Editing a nanobody against a bacterial YCII-related protein

The target is a bacterial YCII-related domain-containing protein, or possibly one domain of it, and the binder is a 124-residue nanobody. All structures and outcomes here are computed predictions, which real binding may not follow.

Target sequence: MLVICYSAKAQESKETKKLQFVYTLKLIPRLLDDKNWAQSDNEAVSAHFKQLKTYLSEGKLVMAGRTLNSDESQFGIVVLEVNSEAEARTIMENDAAVKAGIMTAQLLPFYTALIRKTE

Starting nanobody: QVQLVESGGGLVQPGGSLRLSCAASGFTDSDYVMGWFRQDPGKEREFVAALRWSKGSTAYADSVKGRFTISRDNAKNTLYLQMNNPKPEDTAVYYCARGFGYNAYLSFDEADYWGQGTQVTVSS

Predicted structure:
Amino acid sequence: MLVICYSAKAQESKETKKLQFVYTLKLIPRLLDDKNWAQSDNEAVSAHFKQLKTYLSEGKLVMAGRTLNSDESQFGIVVLEVNSEAEARTIMENDAAVKAGIMTAQLLPFYTALIRKTE
Amino acid sequence: QVQLVESGGGLVQPGGSLRLSCAASGFTDSDYVMGWFRQDPGKEREFVAALRWSKGSTAYADSVKGRFTISRDNAKNTLYLQMNNPKPEDTAVYYCARGFGYNAYLSFDEADYWGQGTQVTVSS
């Protein structure tokens, strides 16, 4: 009896493909007024920013920014470049501002059509 | 091109007063937060006070409330820290900073520009 043992040595030649996603961020209405911020809200935003800086250093963040208006139409964006939608969703759901419930978020697939070269 | 230049540091006696200035230039943003941090040797920078430029709203560390006042001169694009009734514990290097704030608060991680610092020494 011939036993052919390929032992799962089939080398997977997978292309390492990065995918882009954007998640939008909206402050909850309570925090549109500067007077309503508690220290825990400040700490959640600080943690959120620290997470984004870490993702930037890891090559997972393409850009992040927010609108500068103070009314309910304000929003932020986080553009990710990661290996899967599941990874992007984990990042969004673990965002400290989202977990603290002070921002709401929505994840969408994304394509960066144009970007200015950095000097 | 954004530059922050502090001035006004020096020696002050307890119960006296001192005013720090931070001249800002090269800003193109319509809204931002500016603030003051301070640092003792061997310690991390700690928040002192911040001001949201567009609204003029302010926040203070508990250790300086009632003694320090942050303010701005919009025409001169200059931030101030008025230090009244300073204590020996207020001795530190004071840094001006700017960053992205959702309110009149600025964390160390949110600061994207820093001044060079100015020494304040409160005699004992």
């Amino acid at each position: 009896m011939l036993v052919i043992c390929y032992s799962a040595k089939a080398q997977e030649s997978k292309e390492t493909k990065k995918l882009q996603f954007v998640y939008t961020l909206k402050l909850i209405p309570r925090l549109l007024d500067d007077k309503n911020w508690a220290q825990s809200d400040n700490e959640a935003v600080s943690a959120h920013f620290k997470q984004l800086k870490t993702y930037l250093s890891e090559g997972k963040l393409v850009m992040a920014g927010r609108t500068l208006n103070s009314d309910e139409s304000q929003f932020g964006i986080v553009v990710l470049e990661v290996n899967s939608e599941a990874e992007a969703r984990t990042i969004m759901e673990n965002d400290a501002a989202v977990k603290a419930g002070i921002m709401t978020a929505q994840l969408l697939p994304f394509y960066t059509a144009l970007i200015r070269k950095t000097e | 091109q954004v530059q922050l230049v502090e001035s006004g540091g020096g020696l002050v006696q307890p119960g006296g007063s001192l005013r720090l200035s931070c001249a800002a230039s090269g800003f193109t943003d319509s809204d931002y937060v500016m603030g003051w941090f301070r640092q003792d040797p061997g310690k991390e920078r700690e928040f002192v006070a911040a001001l949201r430029w567009s609204k003029g709203s302010t926040a203070y560390a508990d250790s300086v409330k009632g003694r320090f006042t942050i303010s701005r001169d919009n025409a001169k694009n200059t931030l101030y820290l008025q230090m009244n009734n300073p204590k020996p514990e207020d001795t530190a290097v004071y840094y001006c900073a700017r960053g992205f704030g959702y309110n009149a608060y600025l964390s160390f991680d949110e600061a994207d520009y820093w001044g060079q610092g100015t020494q304040v020494t409160v005699s004992s």

The site combines helix residues such as Asp34, Asn42, Val45, Phe49 and Lys53 with strand residues Leu27, Arg66 and Met103 and loop residues Trp37 and Leu68. Numbering runs sequentially along each chain, without an antibody scheme. Each mutant is built on and compared with the working design, the best one so far.

What happens when the binder's Lys55, in CDR2, changes to Leu? Predicted binding stays about the same. The lysine only brushes the target's Leu32, Asp34 and Ser70, and leucine brushes the latter two. Neither seems to contribute much here, and Lys55 stays.

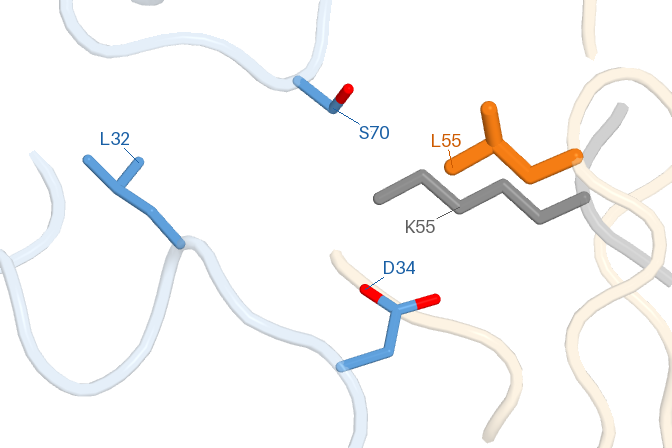
Lys55 to Leu near the target's Leu32, Asp34 and Ser70, with the old side chain gray, the new one orange and target residues blue. The close-ups each come from a single predicted structure, whose polar contacts are dashed; only those that persist from model to model count as bonds in the text.

What about Asp31 to Tyr in CDR1, together with Glu110 to Met in CDR3? The pair is predicted to strengthen binding. Tyrosine rests against the target's Leu68, which aspartate hardly reached, and methionine adds the target's Val45 to glutamate's contact with Phe49. Both replace a charge beside greasy surface, which plausibly outweighs a lost hydrogen bond from the binder's Ser107 to the target's Ser46. Their separate shares are unknown, and both enter the working design.

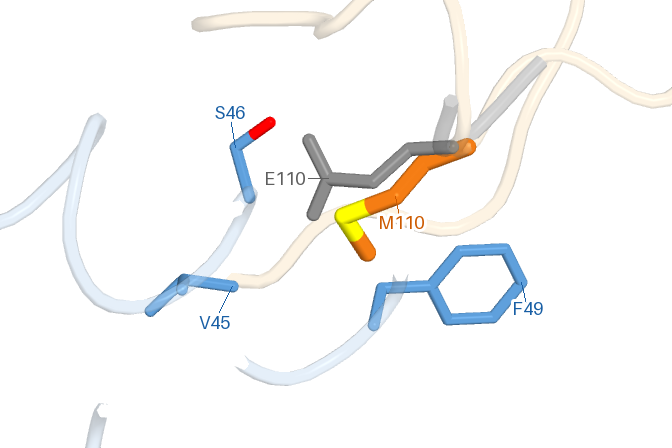
Glu110 to Met, with the target's Val45, Ser46 and Phe49.

How does Asn103 to Ser, in CDR3, fare? This edit is predicted to strengthen binding and is carried forward. Serine keeps asparagine's contact with the target's Trp37 and its hydrogen bond to Asn42, but no longer lies against Asp34. With nothing new gained, the contacts do not explain the improvement.

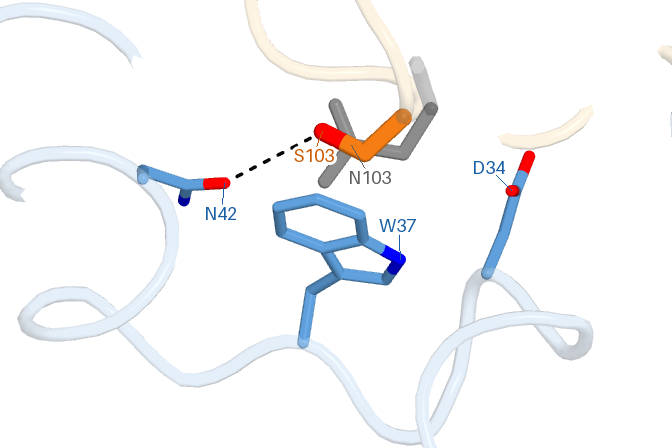
Asn103 to Ser, with the target's Asp34, Trp37 and Asn42.

What follows from Tyr102 to Ala with Tyr105 to Gly, both in CDR3? Predicted binding weakens sharply, and both tyrosines stay. Tyr102 nestles among the target's Leu27, Trp37, Val45, Arg66 and Met103, whereas alanine reaches only Trp37. Glycine all but gives up Tyr105's contact with the target's Asn42. Emptying the largely hydrophobic space around Tyr102 is the likelier cost, though the paired edits cannot prove it.

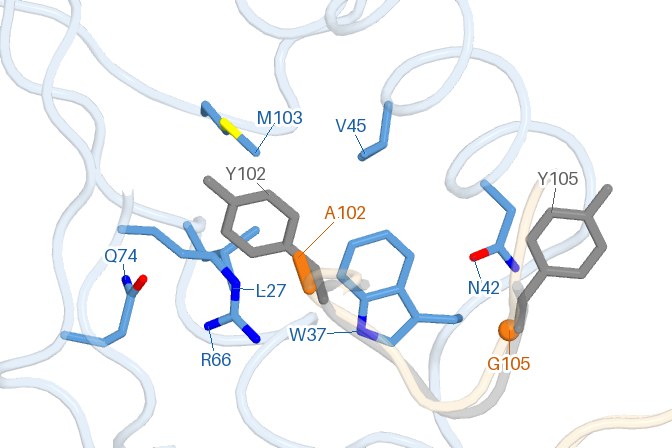
Tyr102 to Ala and Tyr105 to Gly, with target residues including Leu27, Trp37, Asn42, Val45 and Met103.

What does Ala104 to Pro do in CDR3? It leaves predicted binding essentially unchanged. Alanine grazes the target's Asp34, while proline sits against both Asp34 and Trp37. The binder's Tyr105 also gains contact with the target's Trp37 and Ala38, but Tyr102 slips off Val45, so gains and losses may cancel. This mutant is set aside.

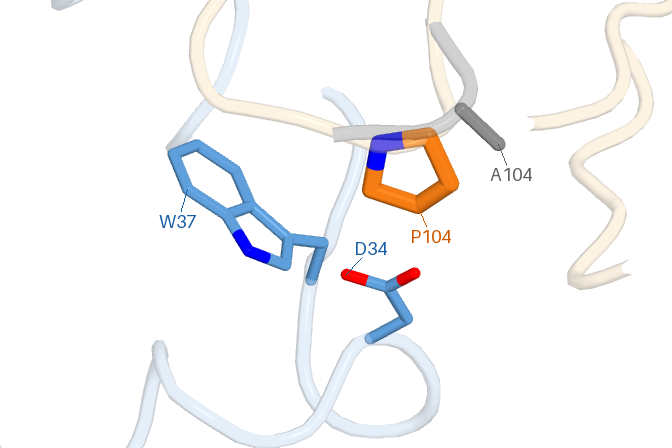
Ala104 to Pro, with the target's Asp34 and Trp37.

And Ser103 to Thr, combined with Tyr105 to Ala? Together they are predicted to weaken binding, and neither is kept. Threonine preserves serine's contacts with the target's Trp37 and Asn42 and adds Asp34, but alanine scarcely reaches Asn42, where the tyrosine rested. The missing ring could be responsible, as could threonine's extra methyl group.

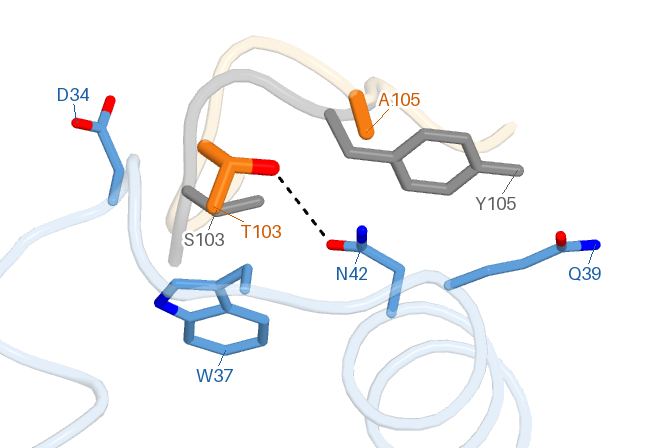
Ser103 to Thr and Tyr105 to Ala, with the target's Asp34, Trp37, Gln39 and Asn42.

What if Ala104 to Pro comes with Asp29 to Leu, in CDR1? This combination is predicted to strengthen binding, and both edits join the working design. Proline again settles against the target's Asp34, and the binder's Phe100 shifts from the target's Leu68 to Phe49. Position 29 has no lasting contact with the target before or after. Since proline alone made no difference, the leucine appears to matter, perhaps through loop shape, but the contacts do not show how.

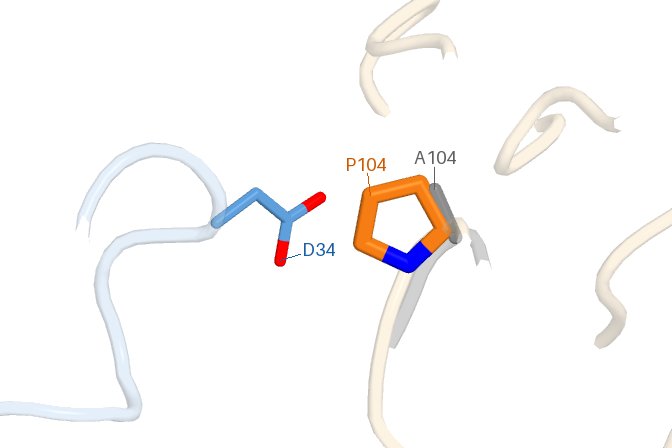
Ala104 to Pro, with the target's Asp34.

Next, what comes of Arg52 to Thr in CDR2, with Pro104 to Ile? The model expects weaker binding, so the working design stands. Threonine offers the target's Asp34 a hydrogen bond in place of arginine's salt bridge, isoleucine largely loses proline's contact with it, and the binder's Ser57 lets go of it too. A new salt bridge from the binder's Lys55 to the target's Asp33 apparently cannot make up for this looser hold on Asp34.

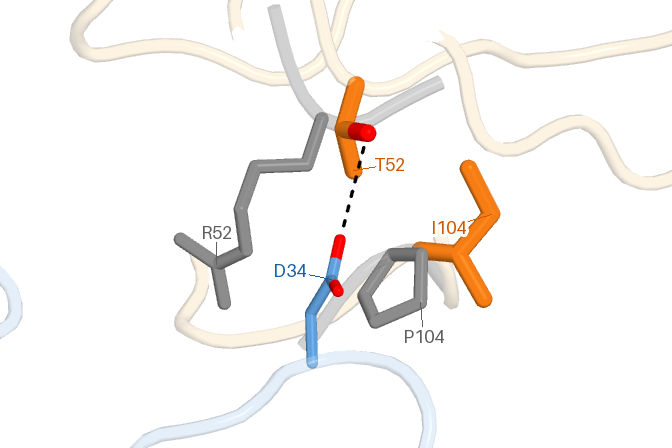
Arg52 to Thr and Pro104 to Ile, with the target's Asp34.

How about Tyr31 to Asp, along with Ser57 to Asn in CDR2? The pair is predicted to weaken binding greatly and is dropped. Aspartate gives up most of the ring's contact with the target's Leu68, and the binder's Phe100 moves back from Phe49 to Leu68. Asparagine retains serine's hydrogen bond to the target's Asp34 but fits less snugly against it. Losing the tyrosine is a plausible cause, although either edit may contribute.

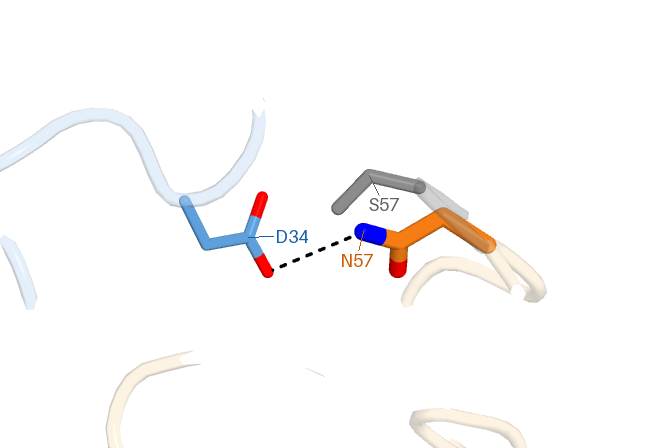
Ser57 to Asn, with the target's Asp34.

What is the effect of Phe100 to Tyr and Ser103 to Ala, both in CDR3? Binding is predicted to weaken, and neither is adopted. Tyrosine still meets the target's Phe49, but the backbone hydrogen bond from this position to Arg66 disappears. Alanine stays against the target's Trp37 yet has no hydroxyl to offer Asn42. Hydrogen bonds appear elsewhere, including to the target's Ser46 and Ser70, so a simple tally would mislead.

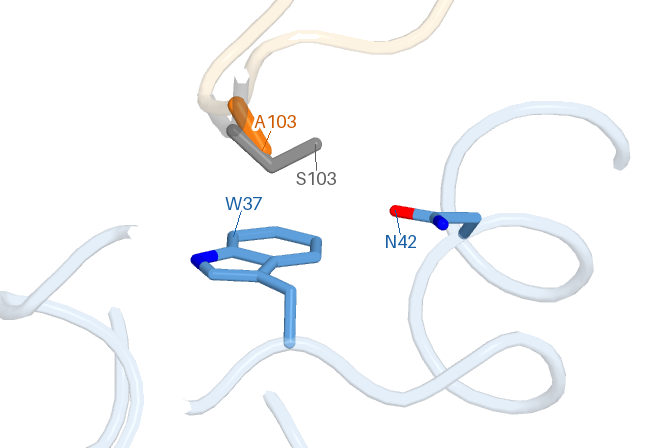
Ser103 to Ala, with the target's Trp37 and Asn42.

What happens with Met110 to Ser? This single edit is predicted to weaken binding by a wide margin, so methionine stays. Its long, flexible side chain covers the target's Val45 and Phe49, while serine makes no persistent contact at all. That helix face evidently favors a side chain with both reach and nonpolar surface.

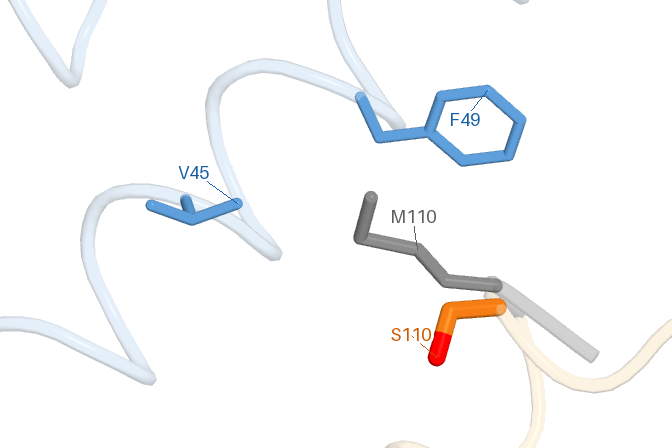
Met110 to Ser, with the target's Val45 and Phe49.

And if Tyr31 to Asp is paired with Gly101 to Ser, in CDR3? Predicted binding falls steeply, and the mutant is discarded. Aspartate only skims the target's Leu68 and Arg66. Serine keeps glycine's backbone hydrogen bond to Arg66, but the binder's Phe100 loses its own and again trades Phe49 for Leu68. That shift accompanies both returns to Asp31, suggesting that Tyr31 helps position CDR3, though a cost from the serine cannot be excluded.

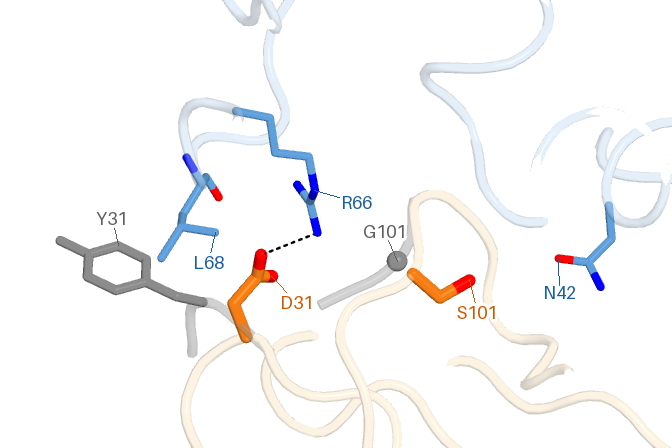
Tyr31 to Asp and Gly101 to Ser, with the target's Asn42, Arg66 and Leu68.

How does Asp109 to Tyr, in CDR3, turn out? It is predicted to weaken binding, and aspartate remains. Both residues lie against the target's Lys50, but tyrosine has only a backbone hydrogen bond to Lys53 where aspartate forms a salt bridge. Beside these lysines, negative charge seems more useful than a large ring.

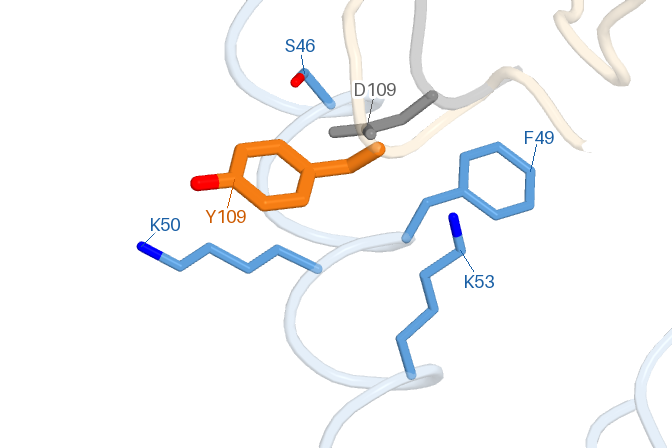
Asp109 to Tyr, with the target's Ser46, Phe49, Lys50 and Lys53.

What does Ser103 to Asp change? Predicted binding holds about level, and serine is retained. Aspartate touches the target's Trp37 and Asn42 without serine's hydrogen bond to the latter. Meanwhile the binder's Tyr102 gains a hydrogen bond to the backbone of the target's Gly76, and Pro104 reaches Trp37, which may compensate.

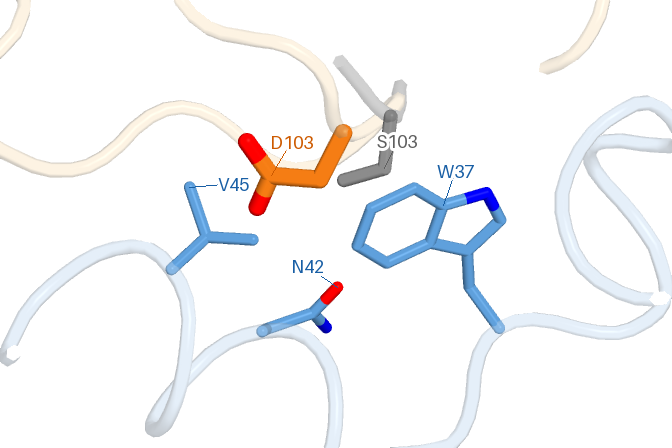
Ser103 to Asp, with the target's Trp37, Asn42 and Val45.

What about Tyr31 to Gln? Weaker binding is predicted, so tyrosine stays. Glutamine still lies against the target's Leu68, meaning that contact alone does not explain the difference. A broad aromatic ring probably covers leucine better than a polar amide does, which also fits the results with aspartate.

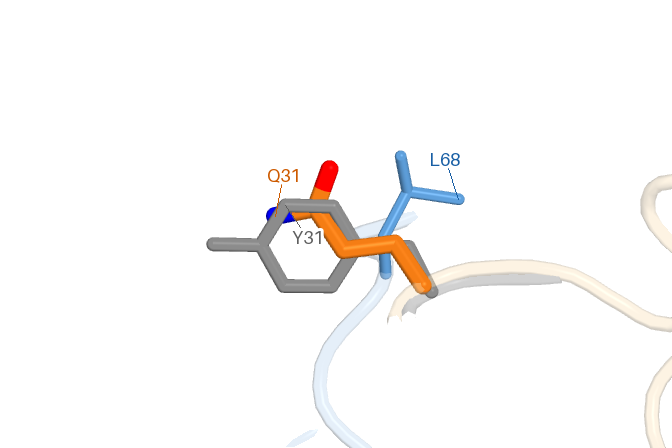
Tyr31 to Gln, with the target's Leu68.

What results from the binder's Tyr32 to Phe, in CDR1, with Ser103 to Gly? There is no clear change in predicted binding, and neither edit is kept. Phenylalanine loses tyrosine's faint contact with the target's Leu68. Glycine only grazes the target's Asp34 and Trp37 and lacks the hydrogen bond to Asn42, but the binder's Pro104 and Tyr105 close in on Trp37. Neighbors may be able to cover for position 103.

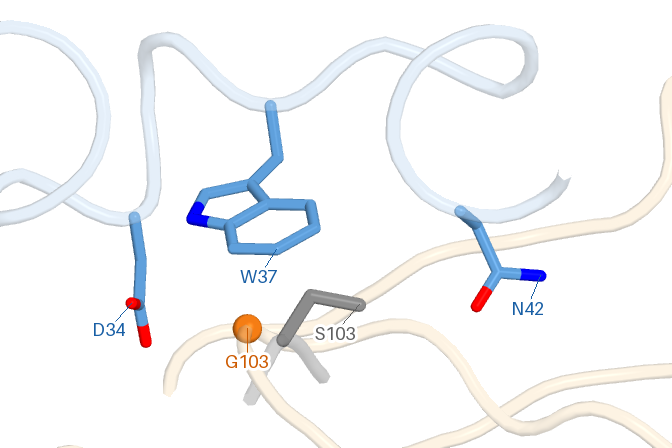
Ser103 to Gly, with the target's Asp34, Trp37 and Asn42.

The best design overall carries Asp29 to Leu, Asp31 to Tyr, Asn103 to Ser, Ala104 to Pro and Glu110 to Met. It is predicted to bind far more strongly than the starting nanobody, and its interface is modelled with confidence.

Final nanobody: QVQLVESGGGLVQPGGSLRLSCAASGFTLSYYVMGWFRQDPGKEREFVAALRWSKGSTAYADSVKGRFTISRDNAKNTLYLQMNNPKPEDTAVYYCARGFGYSPYLSFDMADYWGQGTQVTVSS

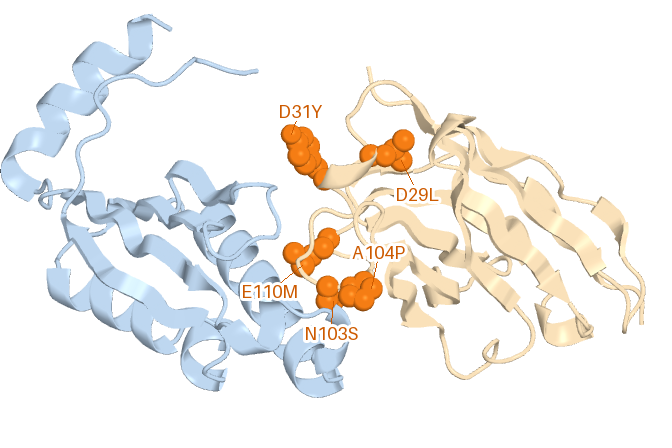
The final complex, with the target pale blue, the binder pale orange and side chains that differ from the start as orange spheres.

For this target, the predictions favor covering hydrophobic patches with substantial side chains. The clearest cases are a long nonpolar residue at binder position 110, across the target's Val45 and Phe49, and an aromatic ring at 31, against Leu68. The binder's Tyr102, lodged among the target's Leu27, Trp37, Val45, Arg66 and Met103, looks central too, and Tyr105 may help at Asn42, although both were only changed alongside other edits.

Around these patches, the predictions favor matching charges and hydrogen bonds: the binder's Asp109 at the target's Lys53, Arg52 and Ser57 at Asp34, and the backbones of Phe100 and Gly101 at Arg66. Binder position 103 suits serine but tolerates some alternatives, and Leu29 with Pro104 helps for reasons that remain unclear. The changes to avoid are polar replacements at 31 or 110, stripping the CDR3 tyrosines together, and giving up the salt bridges made by Arg52 and Asp109.